User: The target is a nucleotidyltransferase family protein from Pseudomonadota. Its site mixes acidic and basic side chains with small nonpolar patches, so a binder charge that finds a partner may also sit beside a like charge. How does a minibinder cope with that?

Target sequence: MKQQQIKDWISQDVMRMQALNAAQQLGLDDWCLAAGFVRNLVWDRLHNYRHSTPLNDIDVIYFNPQQPDADLDREYEQRLRDLLPLPWSVKNQARMHLKHQHPPYTSSSEAISYWVETETAIGVRLNEYQQLELIAPLGVDALFDFSITLNPKCGKPEMLLARAAEKKWTEIWQDLHIKM

Starting binder: GIDIPATAQALEDAYGNKAAKHRVLRRVLELGKGATAEELKALEDLLYNYRDDFKDDFLDEVIEELRRMRLAQ

Predicted structure:
Amino acid sequence: MKQQQIKDWISQDVMRMQALNAAQQLGLDDWCLAAGFVRNLVWDRLHNYRHSTPLNDIDVIYFNPQQPDADLDREYEQRLRDLLPLPWSVKNQARMHLKHQHPPYTSSSEAISYWVETETAIGVRLNEYQQLELIAPLGVDALFDFSITLNPKCGKPEMLLARAAEKKWTEIWQDLHIKM
Amino acid sequence: GIDIPATAQALEDAYGNKAAKHRVLRRVLELGKGATAEELKALEDLLYNYRDDFKDDFLDEVIEELRRMRLAQ
Repeated sequence: MKQQQIKDWISQDVMRMQALNAAQQLGLDDWCLAAGFVRNLVWDRLHNYRHSTPLNDIDVIYFNPQQPDADLDREYEQRLRDLLPLPWSVKNQARMHLKHQHPPYTSSSEAISYWVETETAIGVRLNEYQQLELIAPLGVDALFDFSITLNPKCGKPEMLLARAAEKKWTEIWQDLHIKM
Repeated sequence: GIDIPATAQALEDAYGNKAAKHRVLRRVLELGKGATAEELKALEDLLYNYRDDFKDDFLDEVIEELRRMRLAQ
């Protein structure tokens, strides 16, 4: 129900489907478009916005521990900009444990399970049958609660508050409330 | 050697504070001046992991300077 609702909203969003098709062309292992790509759309629809709010970033994540070099991420960003001029950010999740001082991750799904807000820990990809698949290690229920929820696996409430203020989430989506 | 975990912690502590971000980035440049190519690459990759968090032209400038230092070796 909720997962299908998210997929239906994504499939009706022209820019998001264009972004998914462009990202799929990279052929990256364990990839998805993550974070605000999904979260912001759900918040837009819950607030009954007729048009989707702009994305400051299109976050592409993937997992390749055999080629962790950040220079490859830069090359992938450029290839995507050549295909579709969006604000692409490409990050191999095989390096992200260094940012957070964690043991190495085993997948994109594990990596995003530690993100600051429960609602941010979500991604979407196109499979080989051109069907949308959600990557939601913390589930999707929180996305429908008008909440900015602290993920206990991250456990950094000061970072949640700083992120929400910097990104102006409660100004853009006025019905959201912080849940810690 | 360069302490990558300590550098990552300093970057995290600077989140949301532009002046603190710039102080950490200038310290990373100083660390890079005496660093090996391998250490420079580790700093480059670490800073690249923060590009979405910092969204700051100076961050990109520091990444490119570390890259130039490394390639000059």

Expert: It has to balance charge pairing and close packing against the cost of taking polar groups out of water. Every structure and outcome here is computed, and none is measured. Mutations are always in the binder, and each design is built on and compared with the best so far, the incumbent.

User: Would you keep Arg51→Met with Arg70→Glu, or drop it?

Expert: Drop it; predicted binding suffers. Binder Arg51 and Arg70, on helices 3 and 4, form salt bridges with target Glu77 and Asp71 respectively, and neither replacement finds a lasting partner. Removing positive charge near these acids probably costs something, though the two effects can't be separated.

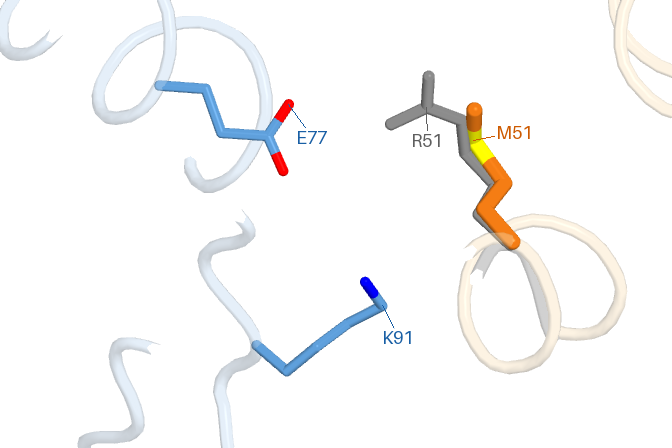
Arg51→Met, with the old side chain gray, the new one orange, and target Glu77 and Lys91 blue. Each close-up shows one of several predicted models, with close polar atoms joined by dashes; the discussion ignores those that don't recur across predictions.

User: Would Tyr48→Phe with Asn49→Asp hurt the binder's grip?

Expert: No, it is predicted to improve it greatly, and this becomes the incumbent. On binder helix 3, Phe48 gives up tyrosine's hydrogen bonds to target Glu77 and the Val90 backbone but stays nestled among target Ala70, Asp73, Arg74 and Lys91. Binder Asp49 turns a hydrogen bond with target Arg95 into a salt bridge. The gain may come from that charge pair, from no longer burying a hydroxyl, or both.

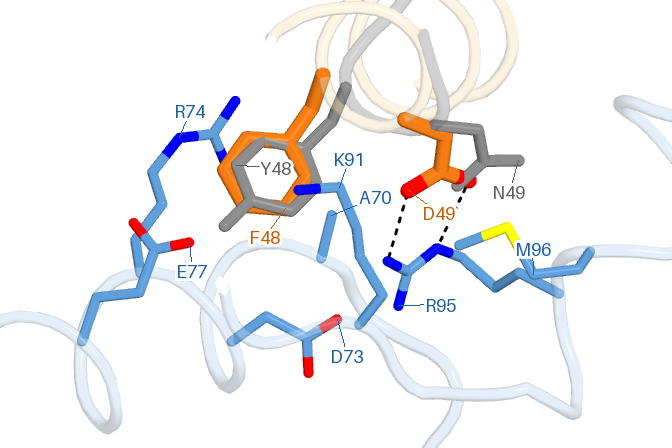
Tyr48→Phe and Asn49→Asp among target Ala70, Asp73, Arg74, Glu77, Lys91 and Arg95.

User: If Lys41→Leu and Asp45→Glu were adopted, would they be worth keeping?

Expert: No, modelled binding declines sharply. Leucine cannot make the salt bridges from binder Lys41, on helix 3, to target Asp69 and Asp71. Binder Glu45 adds a hydrogen bond to the target's Ala70 backbone but remains near its Asp69. Plausibly, this acidic patch needs the lysine's countercharge.

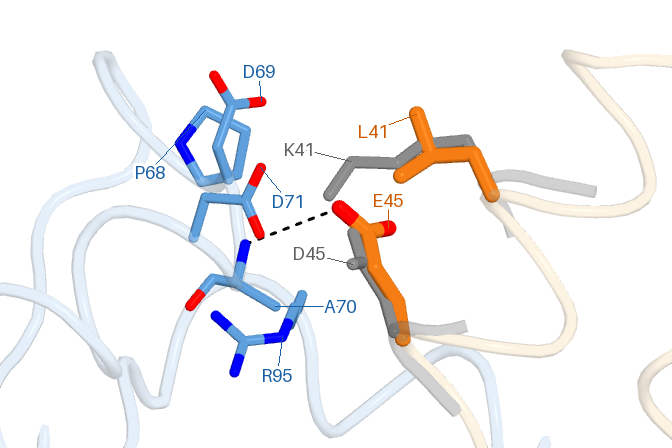
Lys41→Leu and Asp45→Glu near target Asp69, Ala70 and Asp71.

User: Does Ala8→Trp with Gln9→Asn impair binding?

Expert: Yes, binding is predicted to weaken. On binder helix 1, Trp8 keeps alanine's contact with target Lys99 and reaches target His100 too, but the shorter Asn9 loses glutamine's hydrogen bond to target Gln101. The extra surface apparently doesn't make up for what is disturbed.

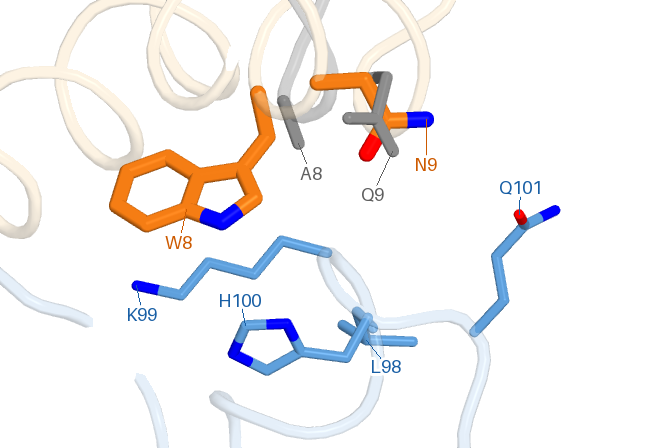
Ala8→Trp and Gln9→Asn beside target Lys99, His100 and Gln101.

User: How does Ala8→Gln with Gln9→Ser stack up against the incumbent?

Expert: Far behind it in predicted binding. Binder Gln8 replaces alanine's packing with a hydrogen bond to the target's Lys99 backbone, while binder Ser9 lets go of target Gln101. Binder Glu12 also loses its salt bridge to target Lys156, so helix 1 may sit less comfortably overall.

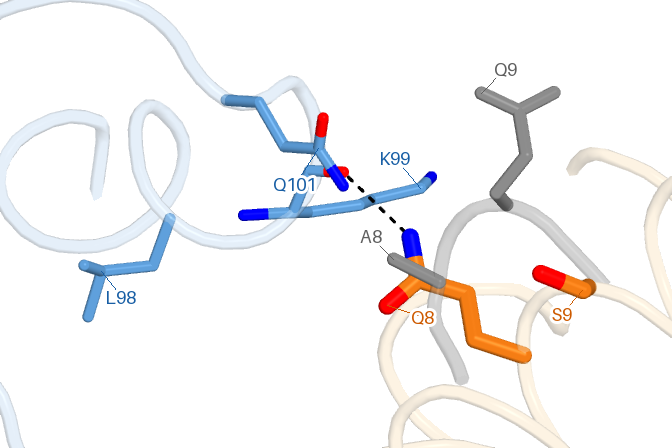
Ala8→Gln and Gln9→Ser beside target Leu98, Lys99 and Gln101.

User: Is Pro5→Tyr with Tyr15→Met a gain or a loss?

Expert: Seemingly neither; the prediction is a wash, so the incumbent stays. Where binder Pro5 only grazes target Gln101, tyrosine rests against target Leu98 and Gln101 and hydrogen-bonds to the His102 backbone. In a binder loop, Tyr15 covers target Met159, Ala162, Arg163 and Glu166, whereas methionine just brushes Met159. The changes may cancel.

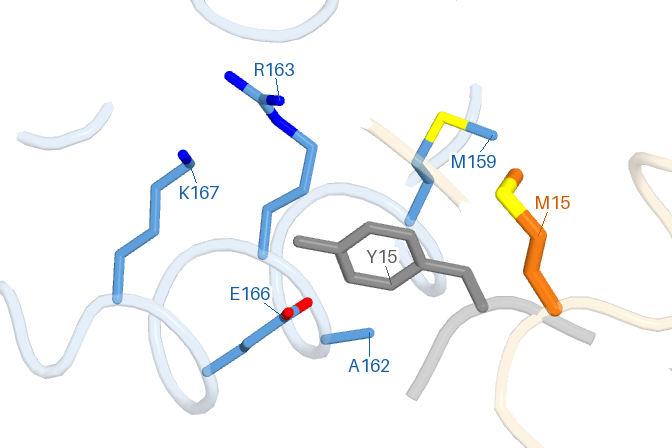
Tyr15→Met with target Met159, Ala162, Arg163 and Glu166.

User: Would you keep or drop Glu12→Ile with Asp52→Asn?

Expert: Either way; computed binding hardly shifts, and the incumbent stands. Binder Ile12 leaves target Lys156 and Met159 for His100 and Gln101. On binder helix 3, Asn52 keeps the hydrogen bond to target Ser89 and loses the salt bridge to target Lys91. It also stops presenting a like charge to target Asp57 and Asp59, which may compensate.

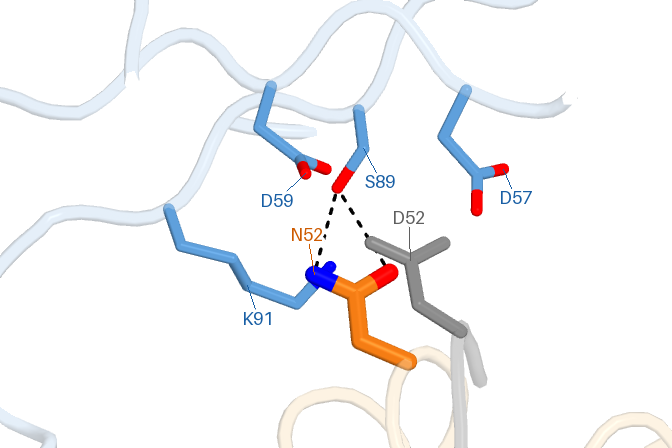
Asp52→Asn among target Asp57, Asp59, Ser89 and Lys91.

User: Would Asp49→Pro with Asp52→Ala loosen the binder's hold?

Expert: Yes, predicted binding is far weaker. The binder loses the carboxylates that pair with target Arg95 and Lys91, and proline, lacking a backbone amide hydrogen, may distort helix 3. This design can't be placed reliably on the target, so its new contacts are unknown.

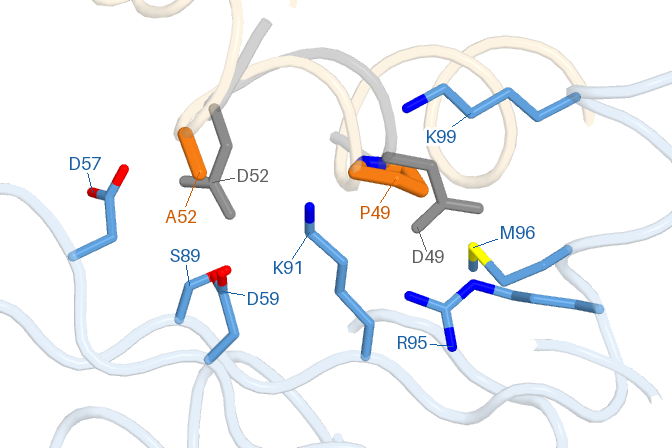
Asp49→Pro and Asp52→Ala with target Ser89, Lys91, Arg95 and Met96.

User: Would Asp3→Ser and Glu12→Asn be worth adopting?

Expert: Yes, modelled binding improves, and both join the incumbent. Binder position 3, in a loop, has no stable target contact before or after. Binder Asn12 trades glutamate's contacts with target Lys156 and Met159, including the salt bridge, for a hydrogen bond to the target's Lys99 backbone. Binder Pro5 gains a backbone hydrogen bond with target Gln101. Helix 1 may be better seated, though neither mutation can take sole credit.

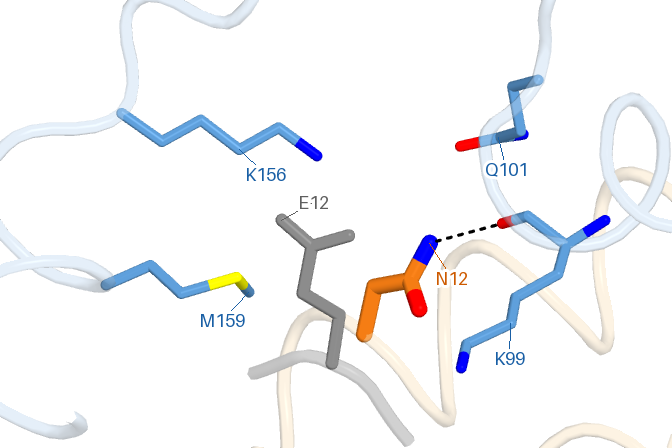
Glu12→Asn with target Lys99, Gln101, Lys156 and Met159.

User: Does Gln9→Gly with Asp49→Trp impair binding?

Expert: Yes, severely, according to the prediction. Binder Trp49 spreads across target Asp73, Lys91, Asn92, Arg95 and Met96 but forfeits the Arg95 salt bridge, and binder Phe48 parts from target Lys91. Binder Gly9 retains little of glutamine's contact with target Gln101 and may destabilize its helix. Bulk seems a poor substitute for what is lost.

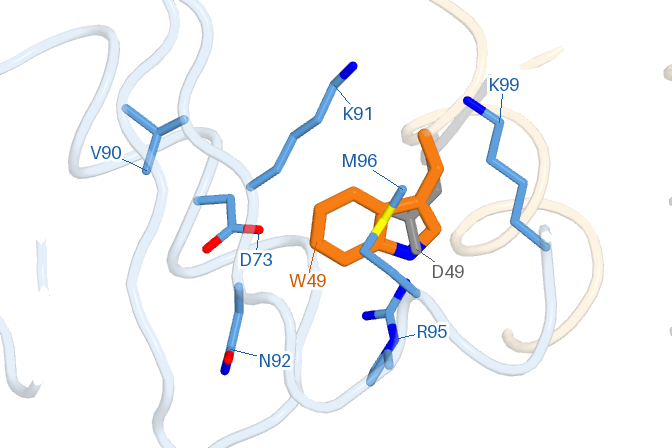
Asp49→Trp among target Asp73, Lys91, Asn92, Arg95 and Met96.

User: How does Asn12→Leu with Asp45→Tyr compare with the incumbent?

Expert: It is predicted to fall behind. Binder Tyr45 replaces a like-charge encounter with target Asp69 by a hydrogen bond, but binder Lys41 loses its bridge to target Asp71. Binder Leu12 cannot supply asparagine's hydrogen bond to the target's Lys99 backbone and only skims that region. These losses may outweigh the relief.

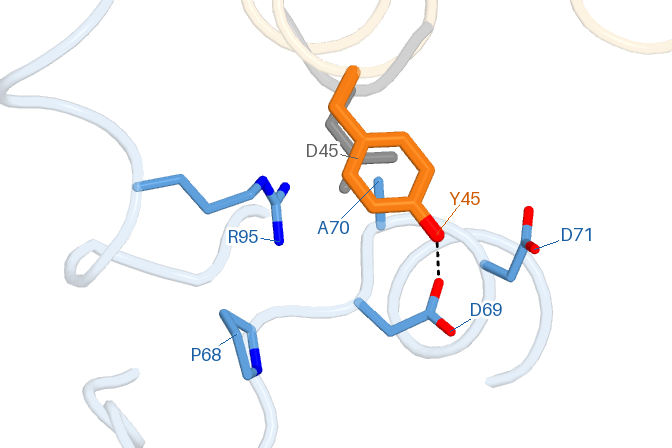
Asp45→Tyr near target Asp69, Ala70 and Asp71.

User: In your view, is Phe48→Ile with Asp49→Glu a gain or a loss?

Expert: Seemingly a large loss in computed binding. Binder Glu49 preserves aspartate's contacts, including the bridge to target Arg95. Binder Ile48 keeps target Ala70 but loses target Asp73, Arg74 and Lys91. The missing ring is the likelier cause, although it isn't tested alone.

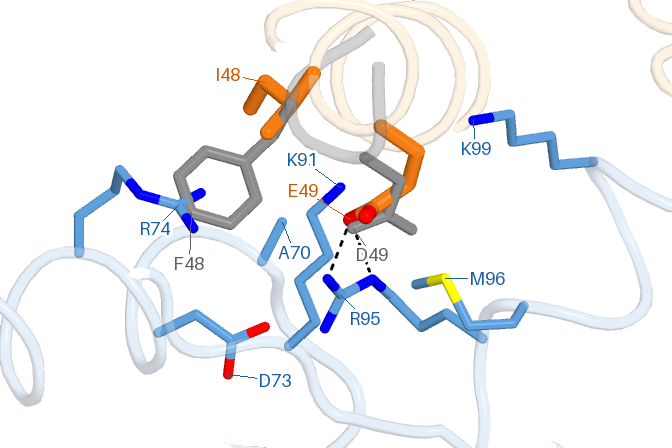
Phe48→Ile and Asp49→Glu among target Ala70, Asp73, Arg74, Lys91 and Arg95.

User: Would you keep Leu43→Ala with Asp57→Pro, or drop it?

Expert: Keep it; predicted binding improves, making this the incumbent. Neither binder position, 43 in helix 3 or 57 in helix 4, holds a target contact before or after. Binder Ala8 newly touches target Gln101, but the contacts don't really explain the gain. An effect on the binder's own fold is possible.

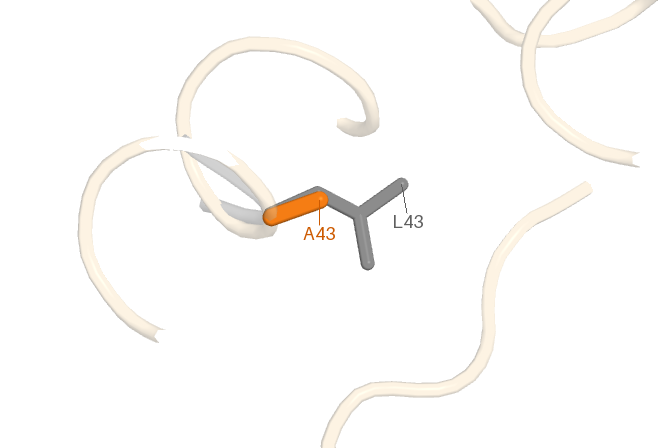
Leu43→Ala, with no target residue near enough to draw.

User: Would Asn12→Glu with Asp49→Ser hurt the grip?

Expert: Yes, it is expected to weaken binding. Binder Glu12 returns to target Lys156 and Met159, giving up the hydrogen bond to the target's Lys99 backbone. Binder Ser49 stays against target Met96 but has no charge to pair with target Arg95. Either loss could contribute.

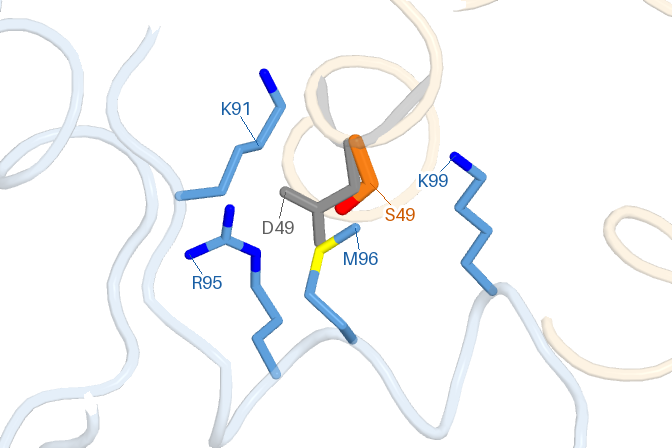
Asp49→Ser beside target Arg95, Met96 and Lys99.

User: If Asp45→Pro and Phe48→Met were adopted, would they be worth keeping?

Expert: No, modelled binding declines steeply, and the binder shifts on the target. Binder Pro45 still meets target Ala70, but binder Met48 holds none of the ring's contacts. Losing that anchor and putting proline within helix 3 could each unsettle the interface.

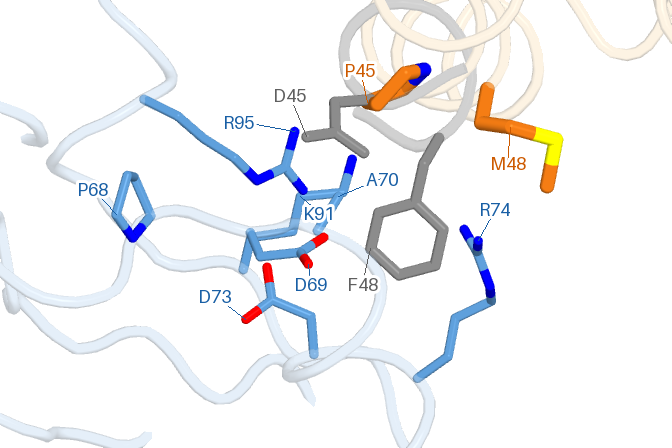
Asp45→Pro and Phe48→Met with target Asp69, Ala70, Asp73, Arg74 and Lys91.

User: Does Arg51→Ser with Asp53→Glu impair binding?

Expert: No; predicted binding is about the same, and the incumbent remains. Binder Ser51 exchanges the salt bridge with target Glu77 for a hydrogen bond to target Lys91, while binder Glu53 maintains aspartate's bridge to target Lys99. The link to Glu77 therefore looks replaceable.

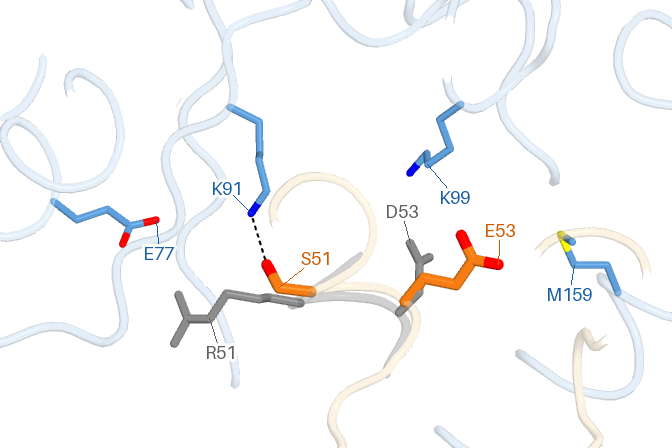
Arg51→Ser and Asp53→Glu with target Glu77, Lys91 and Lys99.

User: How does Asp49→Ala with Asp52→Trp stack up?

Expert: Far behind the incumbent in modelled binding. Binder Ala49 still touches target Met96 and Lys99 but loses the salt bridge to target Arg95. Binder Trp52 lies across target Asp57, Pro87, Trp88 and Ser89 and keeps a hydrogen bond to Ser89, yet cannot pair with target Lys91, which also slips away from binder Phe48. The added packing probably fails to repay these losses.

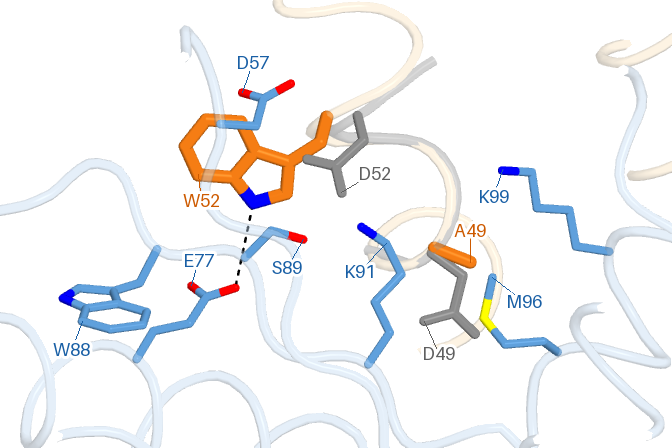
Asp49→Ala and Asp52→Trp among target Asp57, Trp88, Ser89, Lys91, Met96 and Lys99.

User: Is Tyr15→Phe with Tyr50→Phe a gain or a loss?

Expert: Seemingly neither; predicted binding is roughly level, so the incumbent stays. Like the tyrosines, binder Phe15 lies against target Met159, Ala162 and Arg163, and binder Phe50, on helix 3, against target Lys99. The hydroxyls appear to add little.

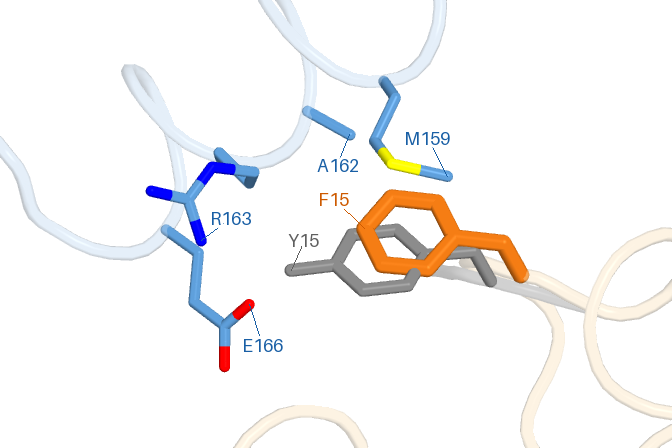
Tyr15→Phe with target Met159, Ala162, Arg163 and Glu166.

User: Which design is best overall?

Expert: The incumbent carrying Asp3→Ser, Glu12→Asn, Leu43→Ala, Tyr48→Phe, Asn49→Asp and Asp57→Pro. It is predicted to bind far better than the starting binder, and its interface is modelled with confidence.

Final binder: GISIPATAQALNDAYGNKAAKHRVLRRVLELGKGATAEELKAAEDLLFDYRDDFKDPFLDEVIEELRRMRLAQ

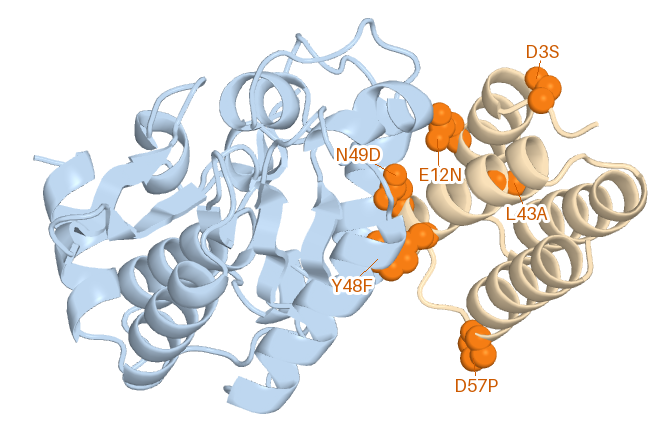
The whole final complex, with the target pale blue, the binder pale orange, and side chains that differ from the start as orange spheres.

User: What does this target want from a binder?

Expert: The predictions favor an interface carried by binder helix 3, though paired mutations make each position's role an inference. They favor phenylalanine at 48 among target Ala70, Asp73, Arg74 and Lys91, aspartate at 49 for target Arg95, and lysine at 41 for target Asp69 and Asp71. Position 52 seems suited to aspartate or asparagine, which hydrogen-bond to target Ser89, and 53 to either acid facing target Lys99.

On binder helix 1, they favor a small Ala8 and the amides Gln9 and Asn12 along the target's Lys99 to Gln101 stretch. Tyrosine or phenylalanine at binder position 15 covers the patch around target Met159. Binder Ala43 and Pro57 are favored together despite making no direct contact.

They weigh against aliphatic replacements for the ring at 48, uncharged side chains at 41 or 49, proline at 45 or 49, and tryptophan at 8, 49 or 52. Extra contact surface here seems a poor exchange for a well-placed polar partner.